Q: The target is ribosomal protein S5 domain 2-like protein from Calocera, possibly just one domain of it.

Target sequence: MPYARTMRTMHHQPGIFHPRRCTCQPVLRTYATSSGSLPEGIQLVVTDRIVHRKSVFVGRACRITDPSQVPPVIAFLRSERRIAKASHPTIYAYRCQVGSVLHHGNDDDGEHDAGGRIAGLLQILDVNNVLVIVTRYFGGTLLGADRFKLISQAAREALKLGGFIEKIDESTKSGKGKK

Starting minibinder: QYYLEKNPGMKRDFQKFIKENPKDLKEYKKKPELYSDEILDFPLMQIKKYKVPKEFSEAEINYMFSIIENLQ

Predicted complex (target, then binder):
Amino acid sequence: MPYARTMRTMHHQPGIFHPRRCTCQPVLRTYATSSGSLPEGIQLVVTDRIVHRKSVFVGRACRITDPSQVPPVIAFLRSERRIAKASHPTIYAYRCQVGSVLHHGNDDDGEHDAGGRIAGLLQILDVNNVLVIVTRYFGGTLLGADRFKLISQAAREALKLGGFIEKIDESTKSGKGKK
Amino acid sequence: QYYLEKNPGMKRDFQKFIKENPKDLKEYKKKPELYSDEILDFPLMQIKKYKVPKEFSEAEINYMFSIIENLQ
């Protein structure tokens, strides 16, 4: 019965402002005191805006070599005015191989299960040494299940832009002189 | 008195949200798990837009939910 308490906290009470997080809390201790500058050596790719029924989704990705790089990147993004005002500024997941240990983590940023969905995508794709972040700007229209489709789309586009997965050629690559 | 009832702009925004999301709000009441915490996005946007003080925000959100739960 202890498991139902966690689910109850996240789903059923109108006054729930997610005062607790079940996962990503260990990386949050440096957010508030960060200088707000992007760590040296980090290169963030940023997707185009994905617009759906008034909501806007933006994907970002960067290569990481250590999990300790995650909190400063999240703090930097949350210090940016345009991102900070989003309904869900930093939904994220990462996977990071350090020696023989695979580190991973995620944060829903108030969009229940969204961080886990990005984490699942990284696992299925078997992509390591990456941090993926999705920003959602709520536009006034509920999306229901469709929001996860758009979050996954933004994450996948960020991975493509960052070179973590292959871009899908339309006809050009597969049509090497045979079309 | 709730901010929703004393601020005409806030009330207009809430009524617009109800009007623009009739099928989703009906589905939310039947299968809330499909929306999970997305249903909080509009109330939280209102708290921020109208600068409801932190100490009153939970009561204001609960009030908006009481109205949503009583929709047809």
């Amino acid at each position: 019965m202890p498991y139902a308490r966690t689910m109850r906290t996240m789903h059923h009470q109108p006054g729930i402002f997610h005062p607790r997080r079940c996962t990503c809390q260990p990386v949050l201790r440096t957010y508030a005191t960060s200088s707000g500058s992007l760590p040296e050596g980090i290169q963030l790719v940023v997707t185009d805006r994905i617009v759906h029924r008034k909501s806007v989704f933006v994907g970002r990705a960067c290569r990481i070599t250590d999990p300790s790089q995650v909190p400063p990147v999240i703090a930097f993004l949350r210090s940016e005015r345009r991102i900070a005002k989003a309904s869900h500024p930093t939904i994220y997941a990462y996977r990071c191989q350090v020696g023989s240990v695979l580190h991973h983590g995620n944060d829903d940023d108030g969009e229940h299960d969204a961080g886990g969905r990005i984490a699942g995508l990284l696992q299925i794709l078997d992509v390591n040494n990456v941090l993926v972040i999705v920003t959602r700007y709520f536009g006034g229209t509920l999306l229901g299940a469709d929001r996860f489709k758009l979050i996954s789309q933004a994450a996948r586009e960020a991975l493509k832009l960052g070179g973590f997965i292959e871009k899908i050629d339309e006809s050009t690559k597969s049509g090497k002189g045979k079309k | 008195q709730y901010y929703l009832e004393k601020n005409p702009g806030m009330k207009r925004d809430f009524q617009k949200f109800i009007k623009e999301n009739p099928k989703d709000l009906k589905e939310y009441k039947k299968k809330p798990e499909l929306y999970s915490d997305e249903i909080l996005d509009f109330p939280l946007m209102q708290i921020k837009k109208y600068k409801v003080p932190k100490e009153f925000s939970e009561a204001e959100i609960n009030y908006m939910f009481s109205i949503i739960e009583n929709l047809q």

A: Every structure and outcome here comes from a computational prediction, not from a measurement.

Q: In the binder's first helix, Asn21 hydrogen-bonds to the backbone of the target's Gly140 and Leu142. What does N21F do?

A: It is predicted to be very harmful, and the variant has no reliable placement on the target. Phenylalanine cannot make those hydrogen bonds, and its ring is probably too bulky to sit so close to the backbone.

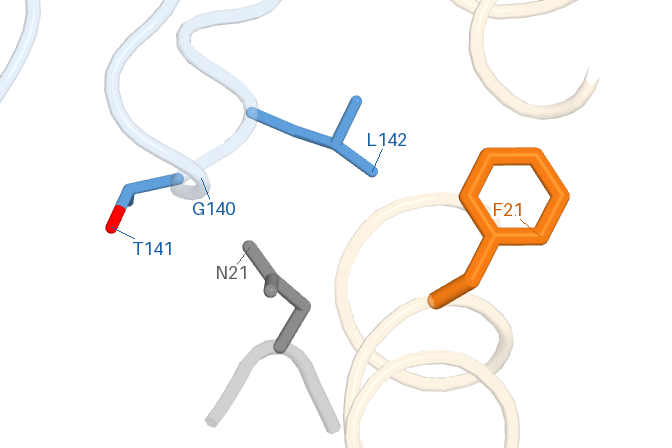
N21F laid onto the starting pose near Gly140, Thr141 and Leu142, with the old side chain gray, the new one orange and target residues blue. Each close-up shows one of several predicted models, with close polar atoms joined by dashes; only those that persist from model to model count as bonds in the text.

Q: One turn along, Asp24 forms a salt bridge with the target's Arg53 and rests against its Leu142. How does D24Q fare?

A: It is predicted to stabilize the complex greatly, and the variant becomes the working design. The binder repositions, and Gln24 trades the salt bridge for a hydrogen bond to the backbone of Leu142 while still touching that residue. Glutamine is longer than aspartate and can donate hydrogen bonds, which may explain the gain, even though the binder's Lys16 now lies near the target's like-charged Lys54.

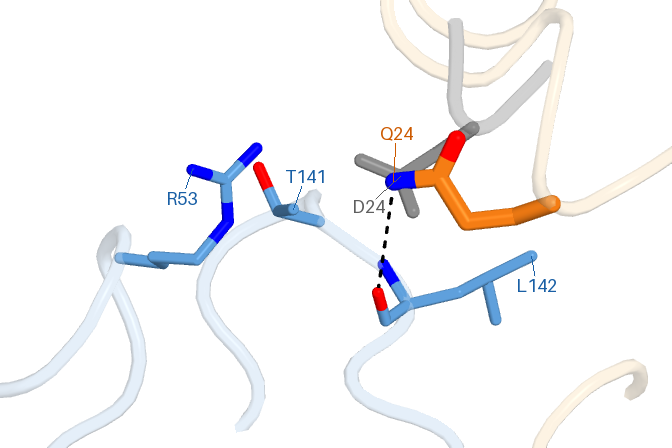
D24Q with the target's Arg53, Thr141 and Leu142.

Q: Phe65, in the binder's third helix, has no lasting contact with the target. What about F65I?

A: This substitution is predicted to be helpful and joins the working design. Ile65 makes no lasting contact either, but the binder settles differently and its Lys48 gains a hydrogen bond to the backbone of the target's Lys85. The effect is probably indirect, perhaps through how the binder's helices fit together.

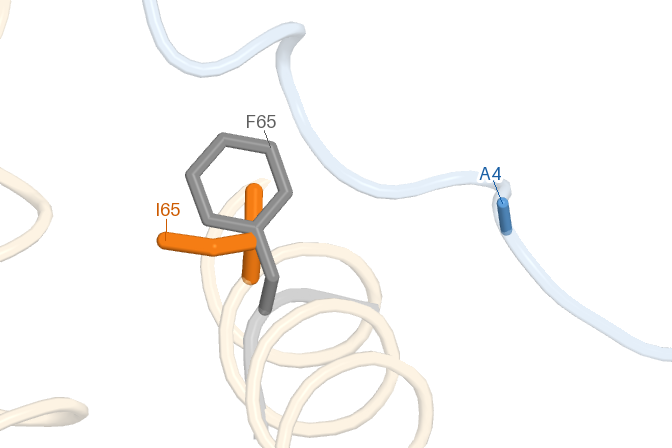
F65I with the target's Ala4.

Q: Glu33, in the loop between the binder's first two helices, also lacks a regular partner on the target. What happens with E33K?

A: The charge reversal is predicted to be harmful, so Glu33 stays. Lys33 finds no partner, and the interface rearranges. The binder's Leu34 gains contact with the target's Gly144 and Ala145, and its Asp37 bonds to the backbone of the target's His112. However, the binder's Tyr35 loses its backbone hydrogen bond to the target's Arg147, and its Ser36 and Phe42 leave the target's His112 and Phe138, respectively. Added positive charge may be unwelcome near this arginine-bearing surface.

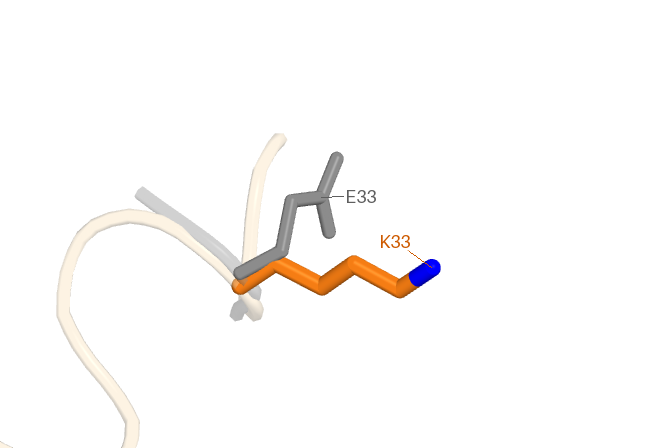
E33K, with no target residue near enough to draw.

Q: Glu38, in the binder's second helix, forms salt bridges with the target's Arg136 and Arg147, touches its Leu142, and hydrogen-bonds to the backbone of its Leu143 and Gly144. What is the result of E38Y?

A: Tyrosine is predicted to destabilize the complex severely, leaving no dependable binding arrangement. A carboxylate can pair with both arginines while accepting backbone hydrogen bonds, and a large neutral ring probably cannot do both jobs.

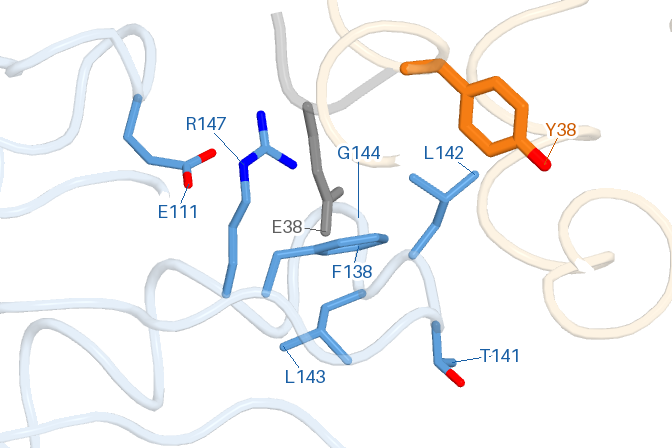
E38Y laid onto the working design's pose, with target residues including Leu142, Leu143, Gly144 and Arg147.

Q: The binder's Gln24 bonds to the backbone of the target's Leu142, and Glu58, in its third helix, touches the target's Ala4. How does Q24L/E58T do?

A: The pair is predicted to be highly harmful, and no trustworthy pose emerges. Leucine cannot make the hydrogen bond of Gln24, which is a plausible cause. Threonine also removes a charge and favors helices less than glutamate, so the blame cannot be assigned.

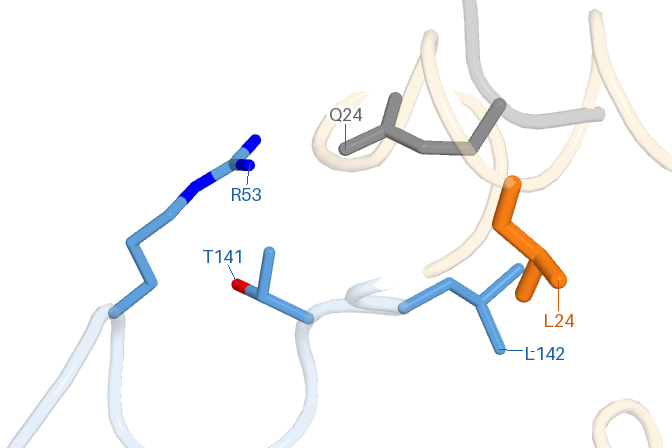
Q24L laid onto the working design's pose near the target's Arg53, Thr141 and Leu142.

Q: Q24D/L40D changes that same glutamine along with the binder's Leu40, which lies against the target's Met7 from the second helix. What follows?

A: A large destabilization of the complex is predicted. Asp24 still touches the target's Leu142 but lacks the hydrogen bond, and Asp40 loses Met7. The binder's Met45 reaches the target's Gly140, while its Asn21 loses the bond to that glycine and its Tyr35 the bond to the target's Arg147. Undoing D24Q probably costs something, and replacing a hydrophobic contact with a charge may add to it.

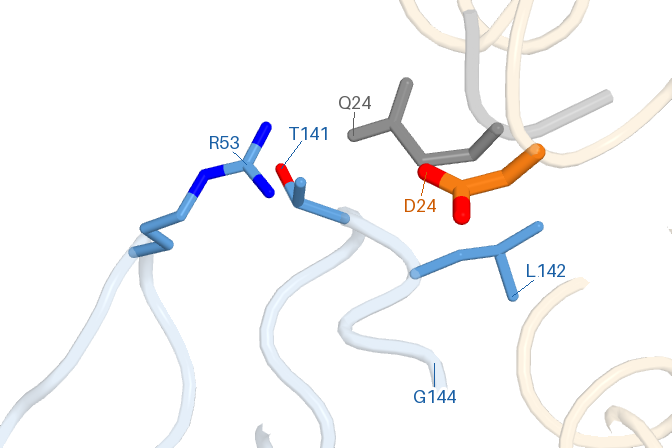
Q24D with the target's Arg53, Thr141, Leu142 and Gly144.

Q: Asp37, in the binder's second helix, only grazes the target's Gly110 and His112, while the binder's Glu58 touches the target's Ala4. What about D37I/E58M?

A: Together they are predicted to be very harmful, with no clear placement for the binder. Both remove negative charge, and aspartate suits the start of a helix better than isoleucine does. Both variants that alter Glu58 fare badly, but neither changes it alone, so its role remains uncertain.

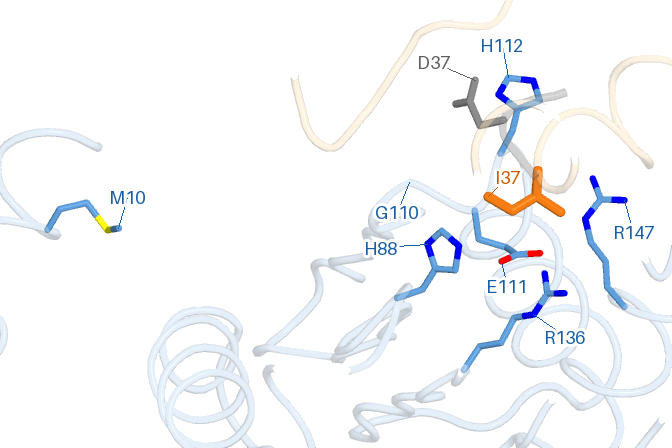
D37I with target residues including Gly110, Glu111 and His112.

Q: What does E38W do to the binder's glutamate that bridges the target's Arg136 and Arg147?

A: It is predicted to destabilize the complex sharply, and the binder's position becomes uncertain. Like tyrosine, tryptophan is bulky and uncharged. The two results suggest that this site needs a compact acid, though they cannot separate charge from size.

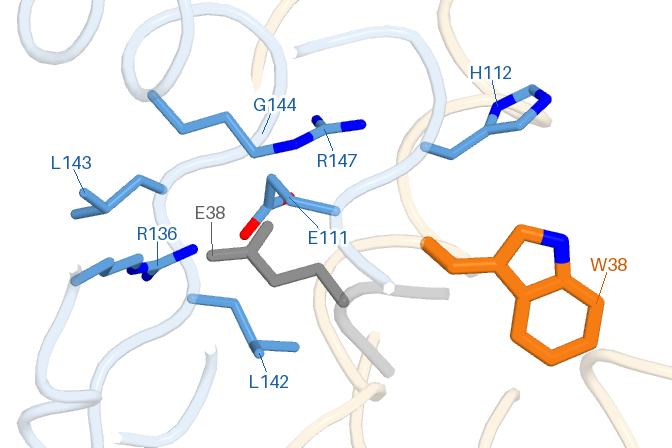
E38W with target residues including Arg136, Leu143, Gly144 and Arg147.

Q: Leu25, in the binder's first helix, sits against the target's Leu142. How does L25F turn out?

A: The prediction is that it is strongly harmful. Phe25 still touches Leu142, but the binder moves. Its Phe17 gains the target's Phe138 and Gly140, and its Leu34 gains the target's Gly144. Meanwhile its Glu20, Tyr35 and Ser36 lose their links to the target's Lys54, Arg147 and His112, respectively. The larger ring probably pushes a close-fitting surface out of alignment.

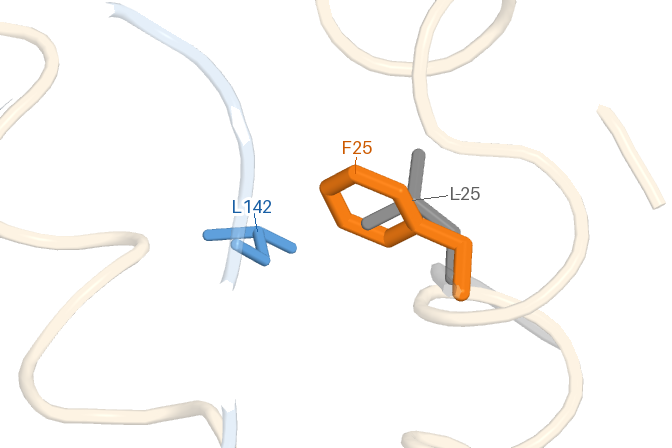
L25F beside the target's Leu142, with the earlier binder laid onto the variant's pose.

Q: Asn62, in the binder's third helix, just brushes the target's Tyr3 and Met7. And N62K?

A: It is predicted to be harmless but no real gain, so the working design keeps Asn62. Lys62 has no regular partner, and a change in pose costs the binder's Lys48 its bond to the target's Lys85. These peripheral contacts seem to count for little.

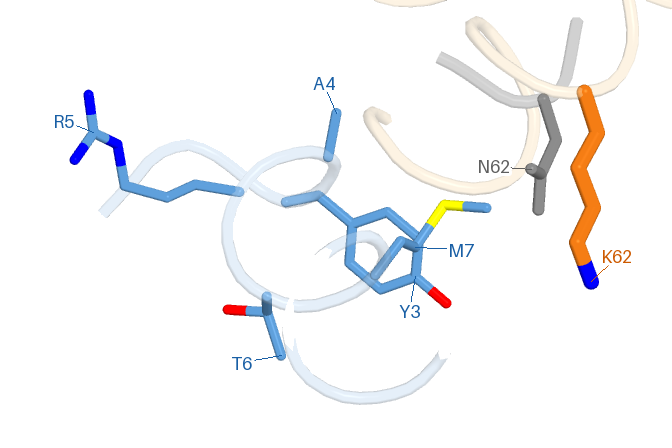
N62K with the target's Tyr3 through Met7.

Q: Glu20, in the binder's first helix, forms a salt bridge with the target's Lys54. What comes of E20M?

A: Methionine here is predicted to destabilize the complex greatly. It makes no lasting target contact, and the binder's Tyr35, Ser36 and Lys48 lose their links to the target's Arg147, His112 and Lys85, respectively. The salt bridge may help hold the whole binder in position.

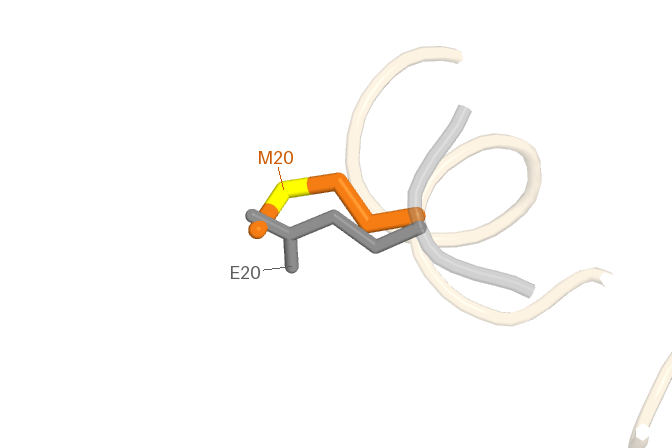
E20M with the earlier binder laid onto the variant's pose and no target residue near enough to draw.

Q: In the working design, Ile39 of the second helix touches the target's Met7. What does I39M do?

A: Although conservative, it is predicted to be very harmful. Met39 touches the target's Leu142 instead, and the binder's Phe17 gains the target's Phe138, but the same three links disappear as with E20M. Isoleucine's compact, branched shape may support a fit that flexible methionine does not.

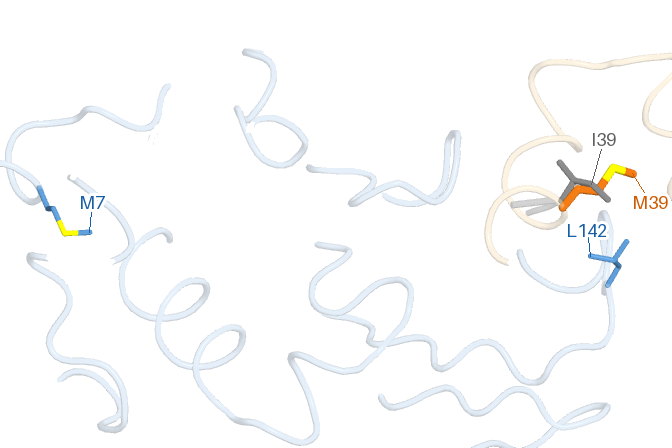
I39M with the target's Met7 and Leu142.

Q: Neither Pro22 in the binder's first helix nor Leu44 in its second keeps contact with the target. How does P22K/L44K fare?

A: The pair is predicted to be helpful, and both lysines enter the working design. The pose adjusts, but neither lysine engages the target, so contacts do not explain the gain. Changes to the binder's own helices or surface could be responsible, and neither substitution can be credited alone.

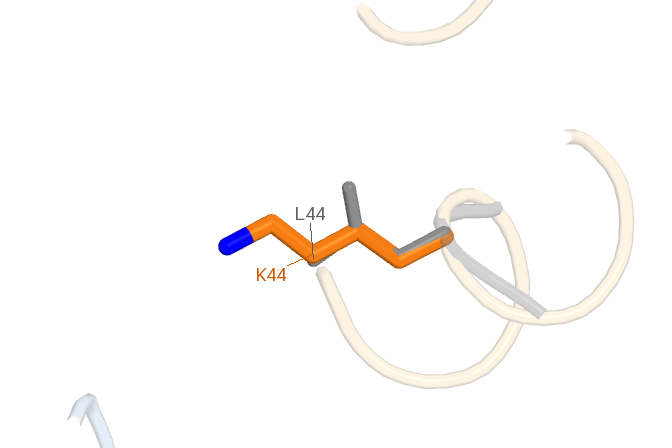
L44K, with no target residue near enough to draw.

Q: The binder's Gln24 bonds to the backbone of the target's Leu142. Its Asp41, in the second helix, hydrogen-bonds to the target's His88, pairs with Arg136, touches Phe138 and lies near the like-charged Glu111. What about Q24E/D41E?

A: This variant is predicted to destabilize the complex and is not kept. Glu24 forms a salt bridge with the target's Arg53 and still touches Leu142, but loses the backbone bond. Glu41 keeps the His88 bond and the Phe138 contact and no longer sits close to Glu111, but loses the Arg136 salt bridge. Either loss could matter, although the result fits a preference for an amide over an acid at position 24.

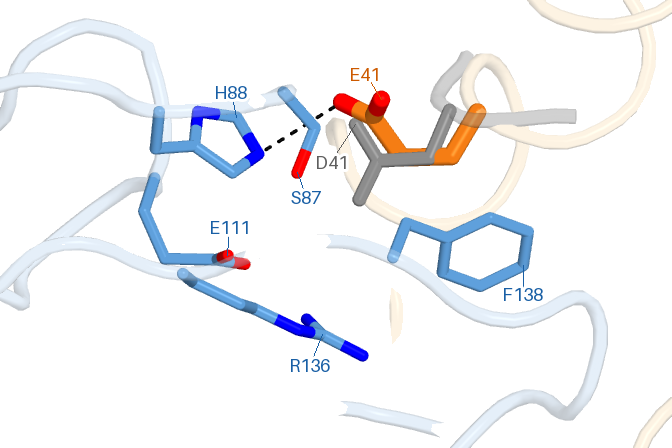
D41E with target residues including His88, Glu111, Arg136 and Phe138.

Q: Which design is best overall?

A: The working design with P22K/D24Q/L44K/F65I, which is predicted to be far better than the start and has a confidently modelled interface.

Its sequence: QYYLEKNPGMKRDFQKFIKENKKQLKEYKKKPELYSDEILDFPKMQIKKYKVPKEFSEAEINYMISIIENLQ

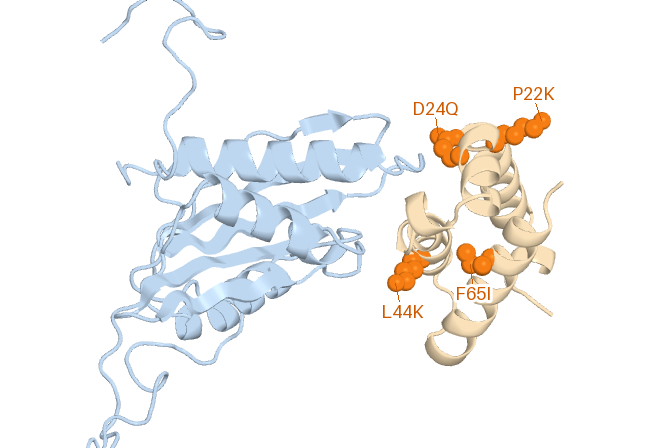
The whole final complex, with the target pale blue, the binder pale orange and side chains that differ from the start as orange spheres.

Q: What does this target want from a binder?

A: The predictions favor a close fit around the target's loop from Gly140 to Gly144. Amides at binder positions 21 and 24 bond to its backbone, while the binder's Phe17, Leu25, Tyr35 and Ile39 surround the target's Leu142. The binder's Phe42 and Met45 cover the target's Phe138, although these two and Phe17 and Tyr35 are never varied.

They also favor well-placed acids on the binder: Glu38 for the target's Arg136 and Arg147, Glu20 for its Lys54 and, less certainly, Asp41 for its His88 and Arg136. The backbone bond from the binder's Tyr35 to Arg147 seems worth preserving, since several poorer variants lose it.

In the binder, the predictions argue against aromatic rings at 21, 25 and 38, methionine at 20 or 39, lysine at 33 and an acid at 24. Outside the interface they favor Ile65 and the Lys22 and Lys44 pair, so positions with no direct target contact deserve attention too.